# Substitutions in a minibinder against Acinetobacter DinB

The target is the damage-inducible protein DinB from Acinetobacter, or possibly one domain of it. The site is a mostly helical surface bordered by loops, and the binder is a 79-residue minibinder. All structures and binding outcomes here are computed predictions, and none comes from an assay.

Target sequence: MNYTFKTYFLMLAHYNQWANNKLFAVLEALPETQLNQDCGAYFNSLIQTANHVLVGDFLWFERICGLQPSRYALDDVLYPDIKELIQVRKNHDQSLIDYVQVHDQSAFHQALTYIRRNQTYTEPLIEVLAHMFNHQTHHRGQMHNMVFQLTGISLELDLIYFQRENACLYH

Starting binder: MSVEEELERLSDEELNALNRRYLERLAELRARRAHNAETGDASDDENAAVAADIAAVQQMISMILVTLLRQPLKRARQQ

Predicted structure:
């Protein structure tokens, strides 16, 4: 097997979709009062945290695709309705998989150049991708904790559980 | 008109259909690249042209994916 950065990020993209499907299925069943409850998290609530993750994803995905990002505040609540939020989350998780899938492994050795606050940055593409998936996992952990505090529901979201049953998706 | 502006005029259904056509083209180009690598018969210019075509298709697919992501937000902001 020829393990590459492409294989690695395909694994992370599929894991991201798998983990979000499990978490957001629980969120969909929660009453609006619990979704909006300030649990003391950095972005306060489940709905605010879930929207922040999308904002981060949109900004970086637009950059890796060579576009100037749309204007967002990091705390924007783009999708206050949970059903619309879930649909957007699902569509974007698939788009992340598609992005990694359609590029050849040589693309993952290139740099990304973008403008932020009137400064030019150049960073390895693989480090930007690592940030995007790490940012997802960071905030998913916060959301998982809020779900547990509100409901007592615990999910098995460790990456290793995904890997043991799903290696065929990225090999 | 820019490619971005042209894509923004399409519906989600039209964008998905266009994406499927580009995915098919990508598969054809990758098959040609693989064939040329196996036979060794293609010139450097032909190999470069196939590589450029693949890159262009990949960029178009990326732009379609971003446009699909932006469509709901853009429509809401224009109302």
């Amino acid at each position: 097997m020829n393990y590459t950065f492409k294989t690695y990020f395909l694994m992370l993209a599929h894991y991201n979709q798998w983990a979000n499907n499990k978490l957001f299925a629980v969120l969909e069943a929660l009453p609006e009062t619990q979704l909006n409850q300030d649990c003391g998290a950095y972005f306060n609530s489940l709905i605010q945290t879930a929207n922040h993750v999308l904002v981060g994803d949109f900004l970086w995905f637009e950059r890796i695709c060579g576009l100037q990002p749309s204007r967002y505040a990091l705390d924007d609540v783009l999708y206050p309705d949970i059903k619309e939020l879930i649909q957007v989350r699902k569509n974007h998780d698939q788009s992340l998989i598609d992005y990694v899938q359609v590029h050849d492994q040589s693309a993952f050795h290139q740099a990304l150049t973008y403008i932020r606050r009137n400064q030019t940055y150049t960073e390895p593409l693989i480090e930007v991708l690592a940030h995007m998936f790490n940012h997802q996992t960071h905030h998913r952990g916060q959301m998982h904790n809020m779900v547990f505090q509100l409901t007592g529901i615990s999910l098995e979201l460790d990456l290793i559980y995904f890997q043991r049953e799903n290696a065929c998706l990225y090999h | 008109m820019s490619v971005e502006e042209e894509l923004e005029r399409l519906s989600d259904e039209e964008l998905n259909a266009l994406n499927r056509r580009y995915l098919e083209r990508l598969a054809e180009l990758r098959a040609r690249r693989a064939h040329n690598a196996e036979t060794g018969d293609a010139s450097d210019d032909e190999n470069a042209a196939v590589a450029a075509d693949i890159a262009a298709v990949q960029q178009m697919i990326s732009m379609i994916l971003v446009t699909l992501l932006r469509q709901p937000l853009k429509r809401a902001r224009q109302q």

At the start, binder helix 3 lays L65, V66 and L69 on a hydrophobic patch that includes target F58, F61, C65, L67 and Y99. Binder R30 and R33, in helix 2, form salt bridges with target D104, and binder R70 forms one with target E62.

Each step makes substitutions in the parent sequence, meaning the best binder so far, and is compared with it.

## Step 1: Q58H and L69F

For Q58H with L69F, the predicted call is sharply reduced binding. In the parent's helix 3, Q58 hydrogen-bonds to the backbone of target V102, and L69 rests against target F58 and F61. The variant cannot be placed reliably, so its contacts are unknown. Rigid rings may fit poorly at either position, and neither is kept.

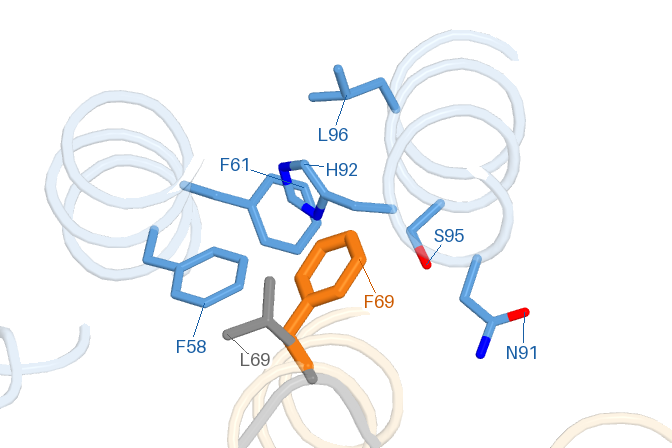
L69F, overlaid on the parent's pose near target F58 and F61, with the old side chain gray, the new one orange and target residues blue. In every panel, a dashed line is a polar contact in that particular model; the text follows the consensus of the predictions, so the two can differ.

## Step 2: Q58R and M63I

The thing to know about Q58R with M63I is that the pair weakens the predicted interaction. Both sit in helix 3, where M63 has no stable target contact. The new pose is uncertain, but arginine may be too long to reproduce glutamine's bond to target V102. The parent sequence stays.

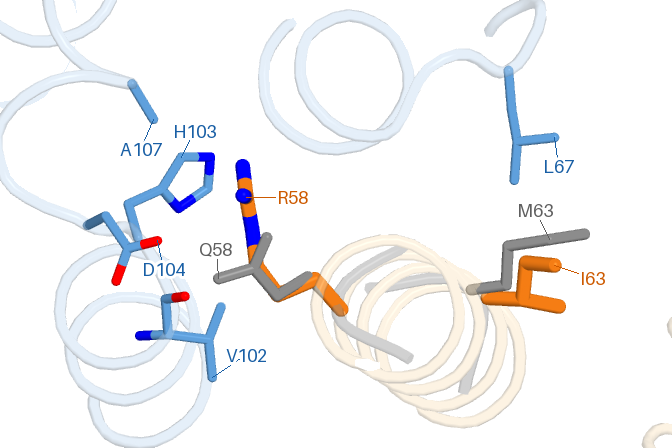
Q58R and M63I, with target L67, V102, H103 and D104.

## Step 3: I54H, Q58Y and L73Y

Our model estimates that I54H, Q58Y and L73Y greatly diminish binding. In the parent, I54 grazes target D104, while the loop residue L73 lies against target Y72 and L78. No dependable pose emerges. The added rings may crowd these spots or the one beside target V102, and the set is dropped.

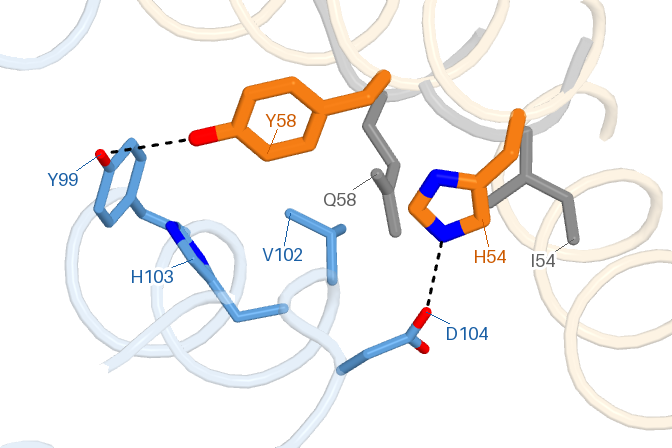
Q58Y and I54H, with target Y99, V102, H103 and D104.

## Step 4: Q58N, S62M and R70K

Once Q58N, S62M and R70K are introduced, the modelled interaction weakens severely. The parent's small S62 sits against target C65, and its R70 engages target E62 and the Q68 backbone. Methionine may need too much room, and asparagine and lysine may lack reach, but there is no trustworthy pose to check. None is retained.

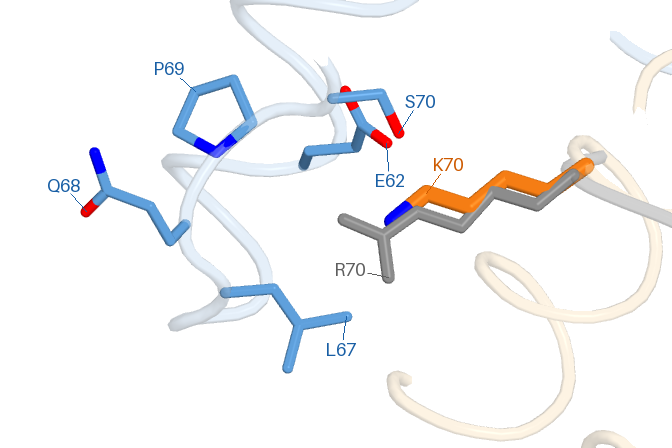
R70K, overlaid on the parent's pose near target E62, Q68 and S70.

## Step 5: S62N and R70Y

For S62N with R70Y, the prediction is much poorer binding. The variant's placement is unresolved. Neutral tyrosine cannot replace arginine's salt bridge to target E62, and asparagine adds polar bulk beside target C65, so either could be responsible. The parent sequence stands.

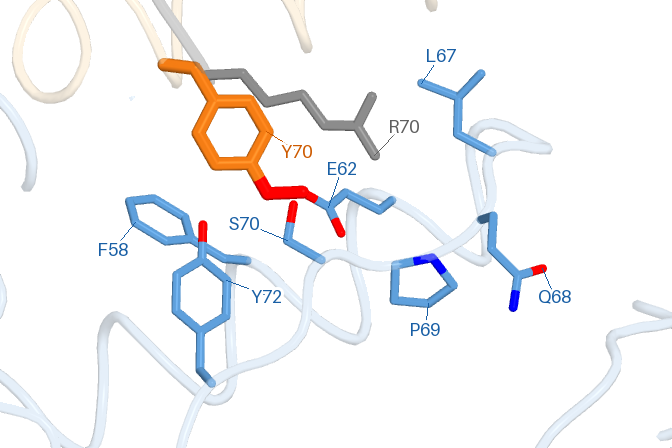
R70Y, with target F58, E62, L67 and Y72.

## Step 6: R30K, I61N and R77K

What matters about R30K, I61N and R77K is that they greatly weaken the computed interaction. In the parent, R30 bonds to target D104 and the V102 backbone, I61 covers target V102, and loop R77 bonds to the target R71 backbone. Lysines keep the charge but offer fewer hydrogen bonds, and asparagine gives up hydrophobic surface. Without a reliable pose these remain possible causes, and the set is discarded.

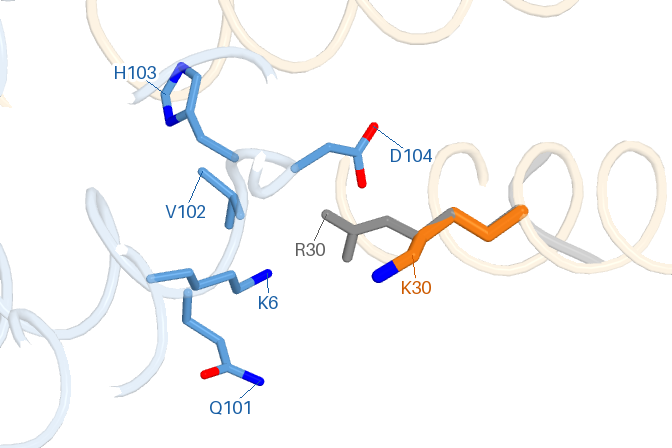
R30K, overlaid on the parent's pose near target K6, V102 and D104.

## Step 7: Q58M, Q59E and V66Y

Our model estimates that Q58M, Q59E and V66Y diminish binding. The binder adopts a different pose, with M58 against target G66 and L67 instead of bonding to V102. Binder E59 loses glutamine's light touch on target C65, and Y66 keeps none of valine's packing against target E62, C65 and L67. Tyrosine may be too large for that face of helix 3. The parent sequence stays.

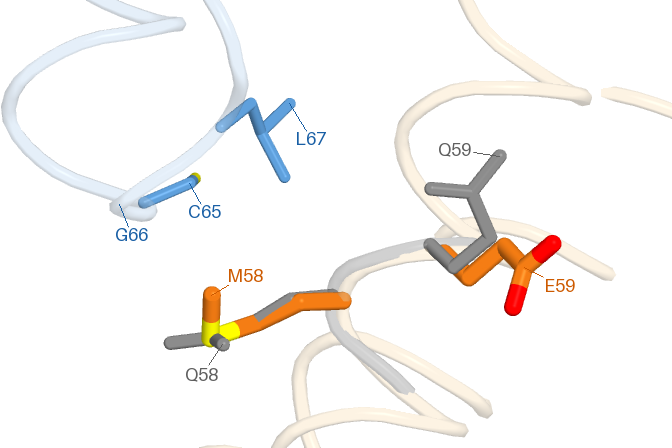
Q58M and Q59E near target C65, G66 and L67, with the parent overlaid on the new pose.

## Step 8: S62A and R70K

Once S62A and R70K are introduced, the predicted interaction weakens. Binder A62 still meets target C65 and adds Y99. Binder K70 keeps the salt bridge to target E62 but trades the Q68 backbone bond for one to S70. Elsewhere, binder L26 leaves target V102, while binder E4 and L69 gain packing. Preserving charge is apparently not enough, although either substitution could carry the cost. Both are dropped.

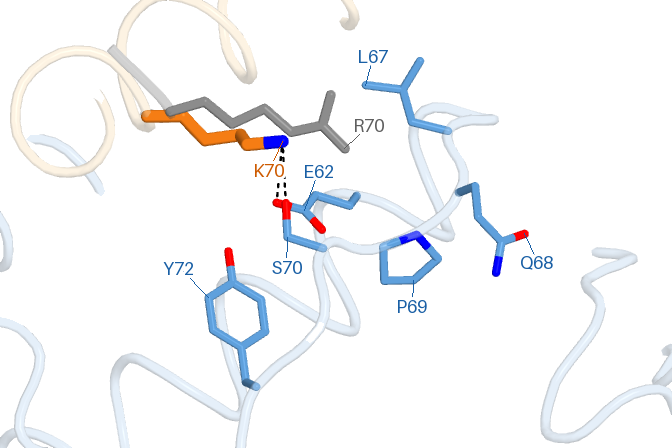
R70K, with target E62, Q68 and S70.

## Step 9: Q59F, L69A and R70L

For Q59F, L69A and R70L, the predicted call is reduced binding. No pose is dependable, but alanine probably leaves a gap beside target F58 and F61, and leucine has no charge to pair with target E62. Binder F59 adds a ring where glutamine only brushes the target. None carries forward.

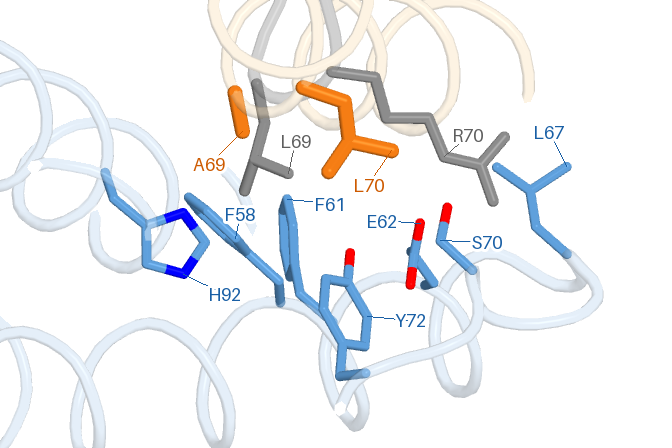
R70L and L69A, with target F58, F61 and E62.

## Step 10: L26E and L73F

The thing to know about L26E with L73F is that the pair weakens the modelled interaction. Binder L26, in helix 2, touches target V102, a nonpolar partner that probably suits glutamate poorly. Phenylalanine may also fit differently against target Y72 and L78. The pose is too uncertain to tell, and the parent sequence remains.

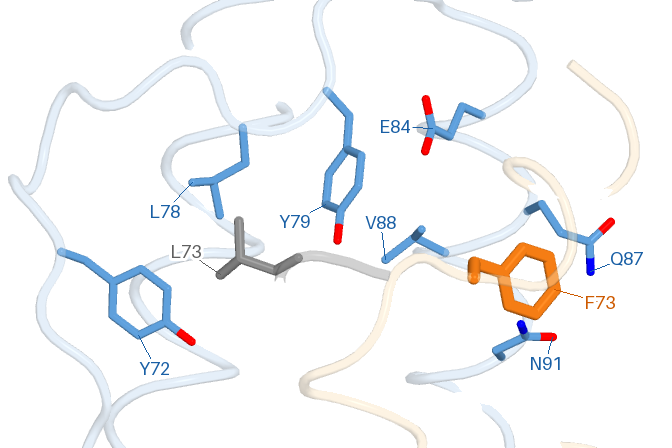
L73F, overlaid on the parent's pose near target Y72, L78 and Y79.

## Step 11: R33M and L65K

Our model estimates that R33M and L65K diminish binding drastically. The parent's L65 nestles among target F61, S95, D98 and Y99, where burying a charge is likely to be costly. Methionine also cannot form the salt bridge from binder R33 to target D104. The variant has no reliable placement and is set aside.

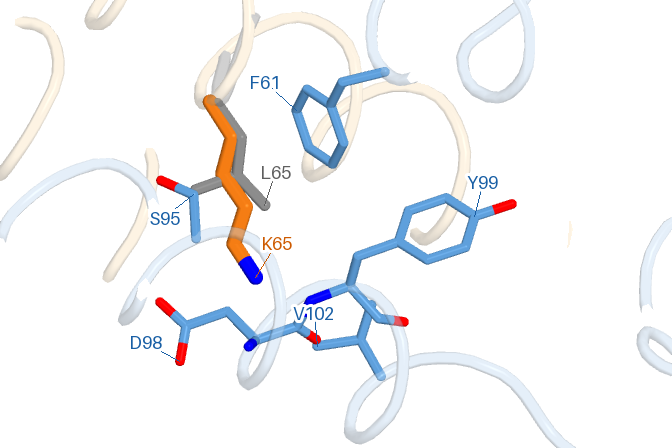
L65K, overlaid on the parent's pose near target F61, S95, D98 and Y99.

## Step 12: R30L, I61R and L65P

Once R30L, I61R and L65P are introduced, the computed interaction weakens sharply. Leucine removes a charged partner for target D104, arginine replaces a hydrophobic contact with target V102, and proline, lacking a backbone NH, may distort binder helix 3. With the pose unresolved, these causes cannot be separated. None is kept.

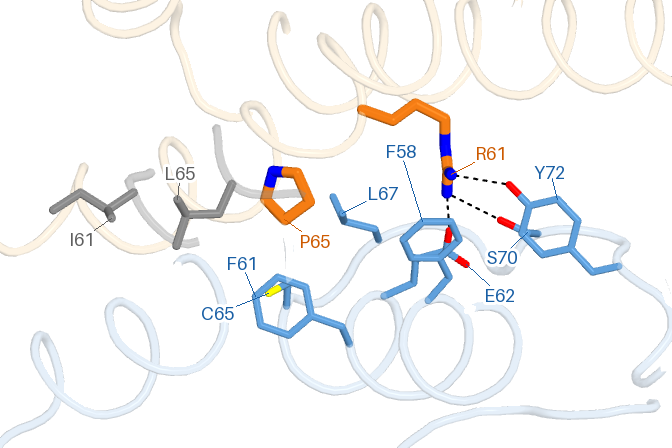
L65P and I61R, with target F58, F61, E62 and C65.

## Step 13: E8Q and A37E

For E8Q with A37E, the predicted call is greatly enhanced binding. Neither position, in helices 1 and 2 respectively, holds a target contact before or after. Elsewhere, binder E4 gains target L67, binder S62 gains target Y99, and binder Q58 bonds to target D104, while binder L26, L65 and L69 lose some packing. The contacts do not readily explain the gain, though redistributed charge may act indirectly. This variant becomes the parent sequence.

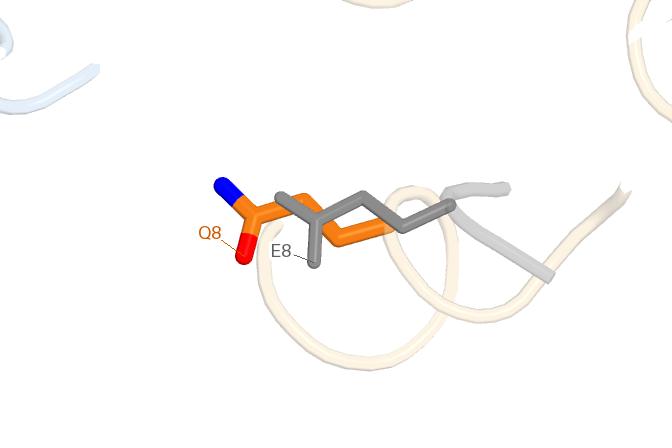
E8Q, with no target residue near enough to draw.

## Step 14: E4D, R33E and I54V

What matters about E4D, R33E and I54V is that they severely weaken the predicted interaction. The pose shifts: the shorter binder D4 loses target L67, and neither E33 nor V54 in the binder holds on to target D104. Binder R30 also loses its bond to the target V102 backbone. Reversing a charge beside an aspartate is a plausible cause, but it is not tested alone. The parent sequence stays.

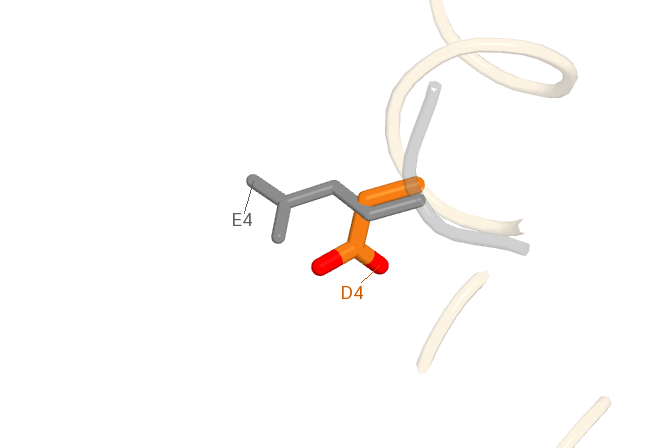
E4D, with the parent overlaid on the new pose and no target residue near enough to draw.

## Step 15: R21E, L68K and L73I

Our model estimates that R21E, L68K and L73I boost binding. Binder positions 21 and 68 make no stable target contact in either form. Loop position 73 moves from target Y72 and L78 to F58 and Y79, and binder L69 regains target F58, although binder R70 and R77 lose some polar contacts. Branched isoleucine may suit these aromatic rings, but the credit belongs to the set. All three enter the parent sequence.

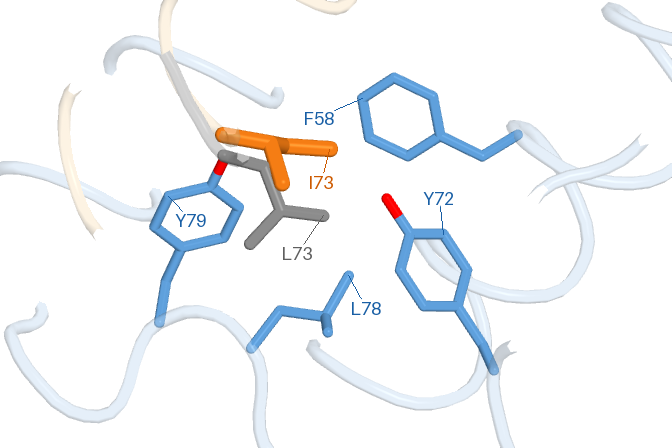
L73I, with target F58, Y72, L78 and Y79.

## Step 16: R20A, V66A and Q71R

Once R20A, V66A and Q71R are introduced, the modelled interaction strengthens. Binder positions 20 and 71 remain without steady partners. Binder A66 keeps valine's packing against target F61, C65 and L67 but releases E62. Meanwhile, binder L65 regains target F61, binder R70 recovers its bond to the target Q68 backbone, and binder R75 meets target E84. A smaller side chain may let helix 3 settle better. All three carry forward.

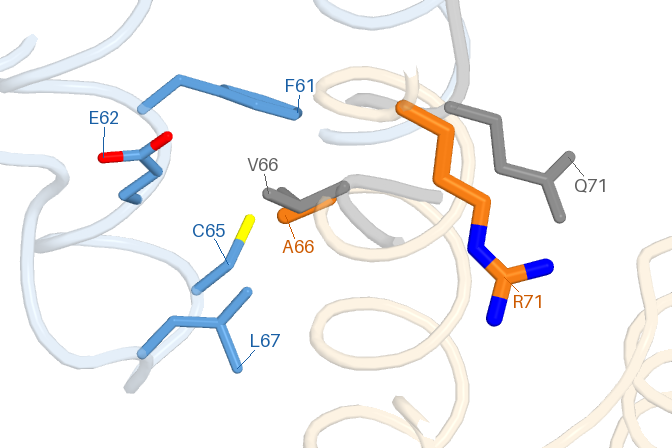
V66A and Q71R, with target F61, E62, C65 and L67.

## Step 17: R30H, L69A and R75K

For R30H, L69A and R75K, the prediction is reduced binding. Binder H30 only grazes target D104, losing the salt bridge and the V102 backbone bond. Binder A69 keeps target F61 and H92 but gives up F58, N91 and S95, and binder K75 loses arginine's salt bridge to target E84. Shorter reach may explain these losses, which new contacts elsewhere apparently fail to offset. The parent sequence stands.

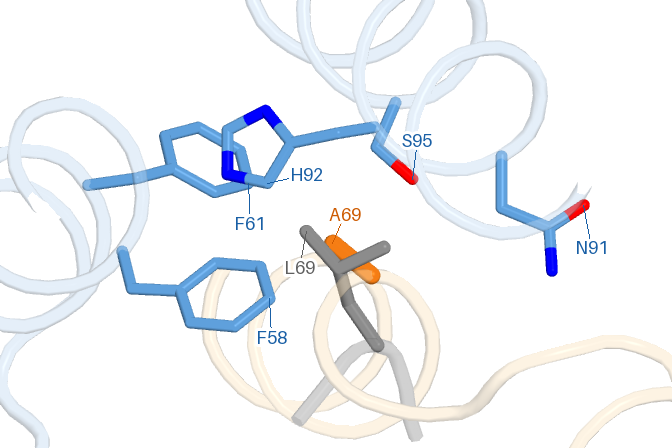
L69A, with target F58, F61, N91, H92 and S95.

## Step 18: Q59S, L69I and I73R

The thing to know about Q59S, L69I and I73R is that they greatly weaken the computed interaction. Serine loses the bond that the parent's Q59 now makes to the target C65 backbone, and binder I69 loses target F61. The parent's I73 now lies against target Y79, E84 and V88, whereas arginine merely brushes target Q87. Lost hydrophobic packing probably contributes, and the set is dropped.

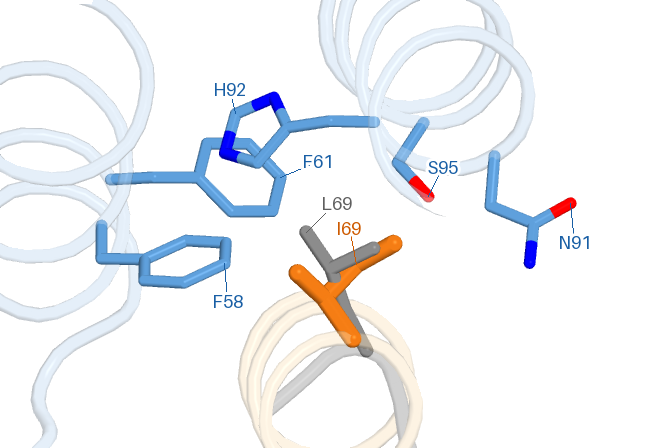
L69I, with target F58, F61, N91, H92 and S95.

## What DinB wants from a binder

The best design comes from step 16 and is predicted to bind far better than the start. It carries E8Q, R20A, R21E, A37E, V66A, L68K, Q71R and L73I.

Final binder: MSVEEELQRLSDEELNALNAEYLERLAELRARRAHNEETGDASDDENAAVAADIAAVQQMISMILATKLRRPIKRARQQ

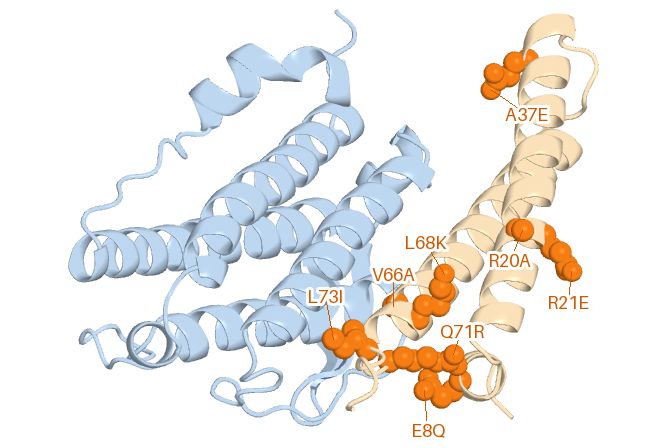
The whole final complex, with the target pale blue, the binder pale orange and side chains that differ from the start as orange spheres.

The predictions favor an aliphatic core on binder helix 3: I61 against target V102, and leucines at 65 and 69 over target F58, F61 and Y99. They favor small side chains at binder 62 and 66, facing target C65, and isoleucine at 73, near target Y79 and V88.

Around that core, they favor long polar side chains. Binder R30 and R33 pair with target D104, binder R70 with target E62, and binder R75 with target E84. Binder E4, Q58 and Q59 hydrogen-bond to the target backbone.

Predicted binding falls in variants that put charge or proline in the core, add aromatic bulk at the interface, or replace binder Q58 or the salt-bridging arginines. Because the substitutions come in groups, each of these preferences is an inference. Positions away from the interface also deserve attention, since the largest predicted gain comes from a pair with no steady contact with DinB.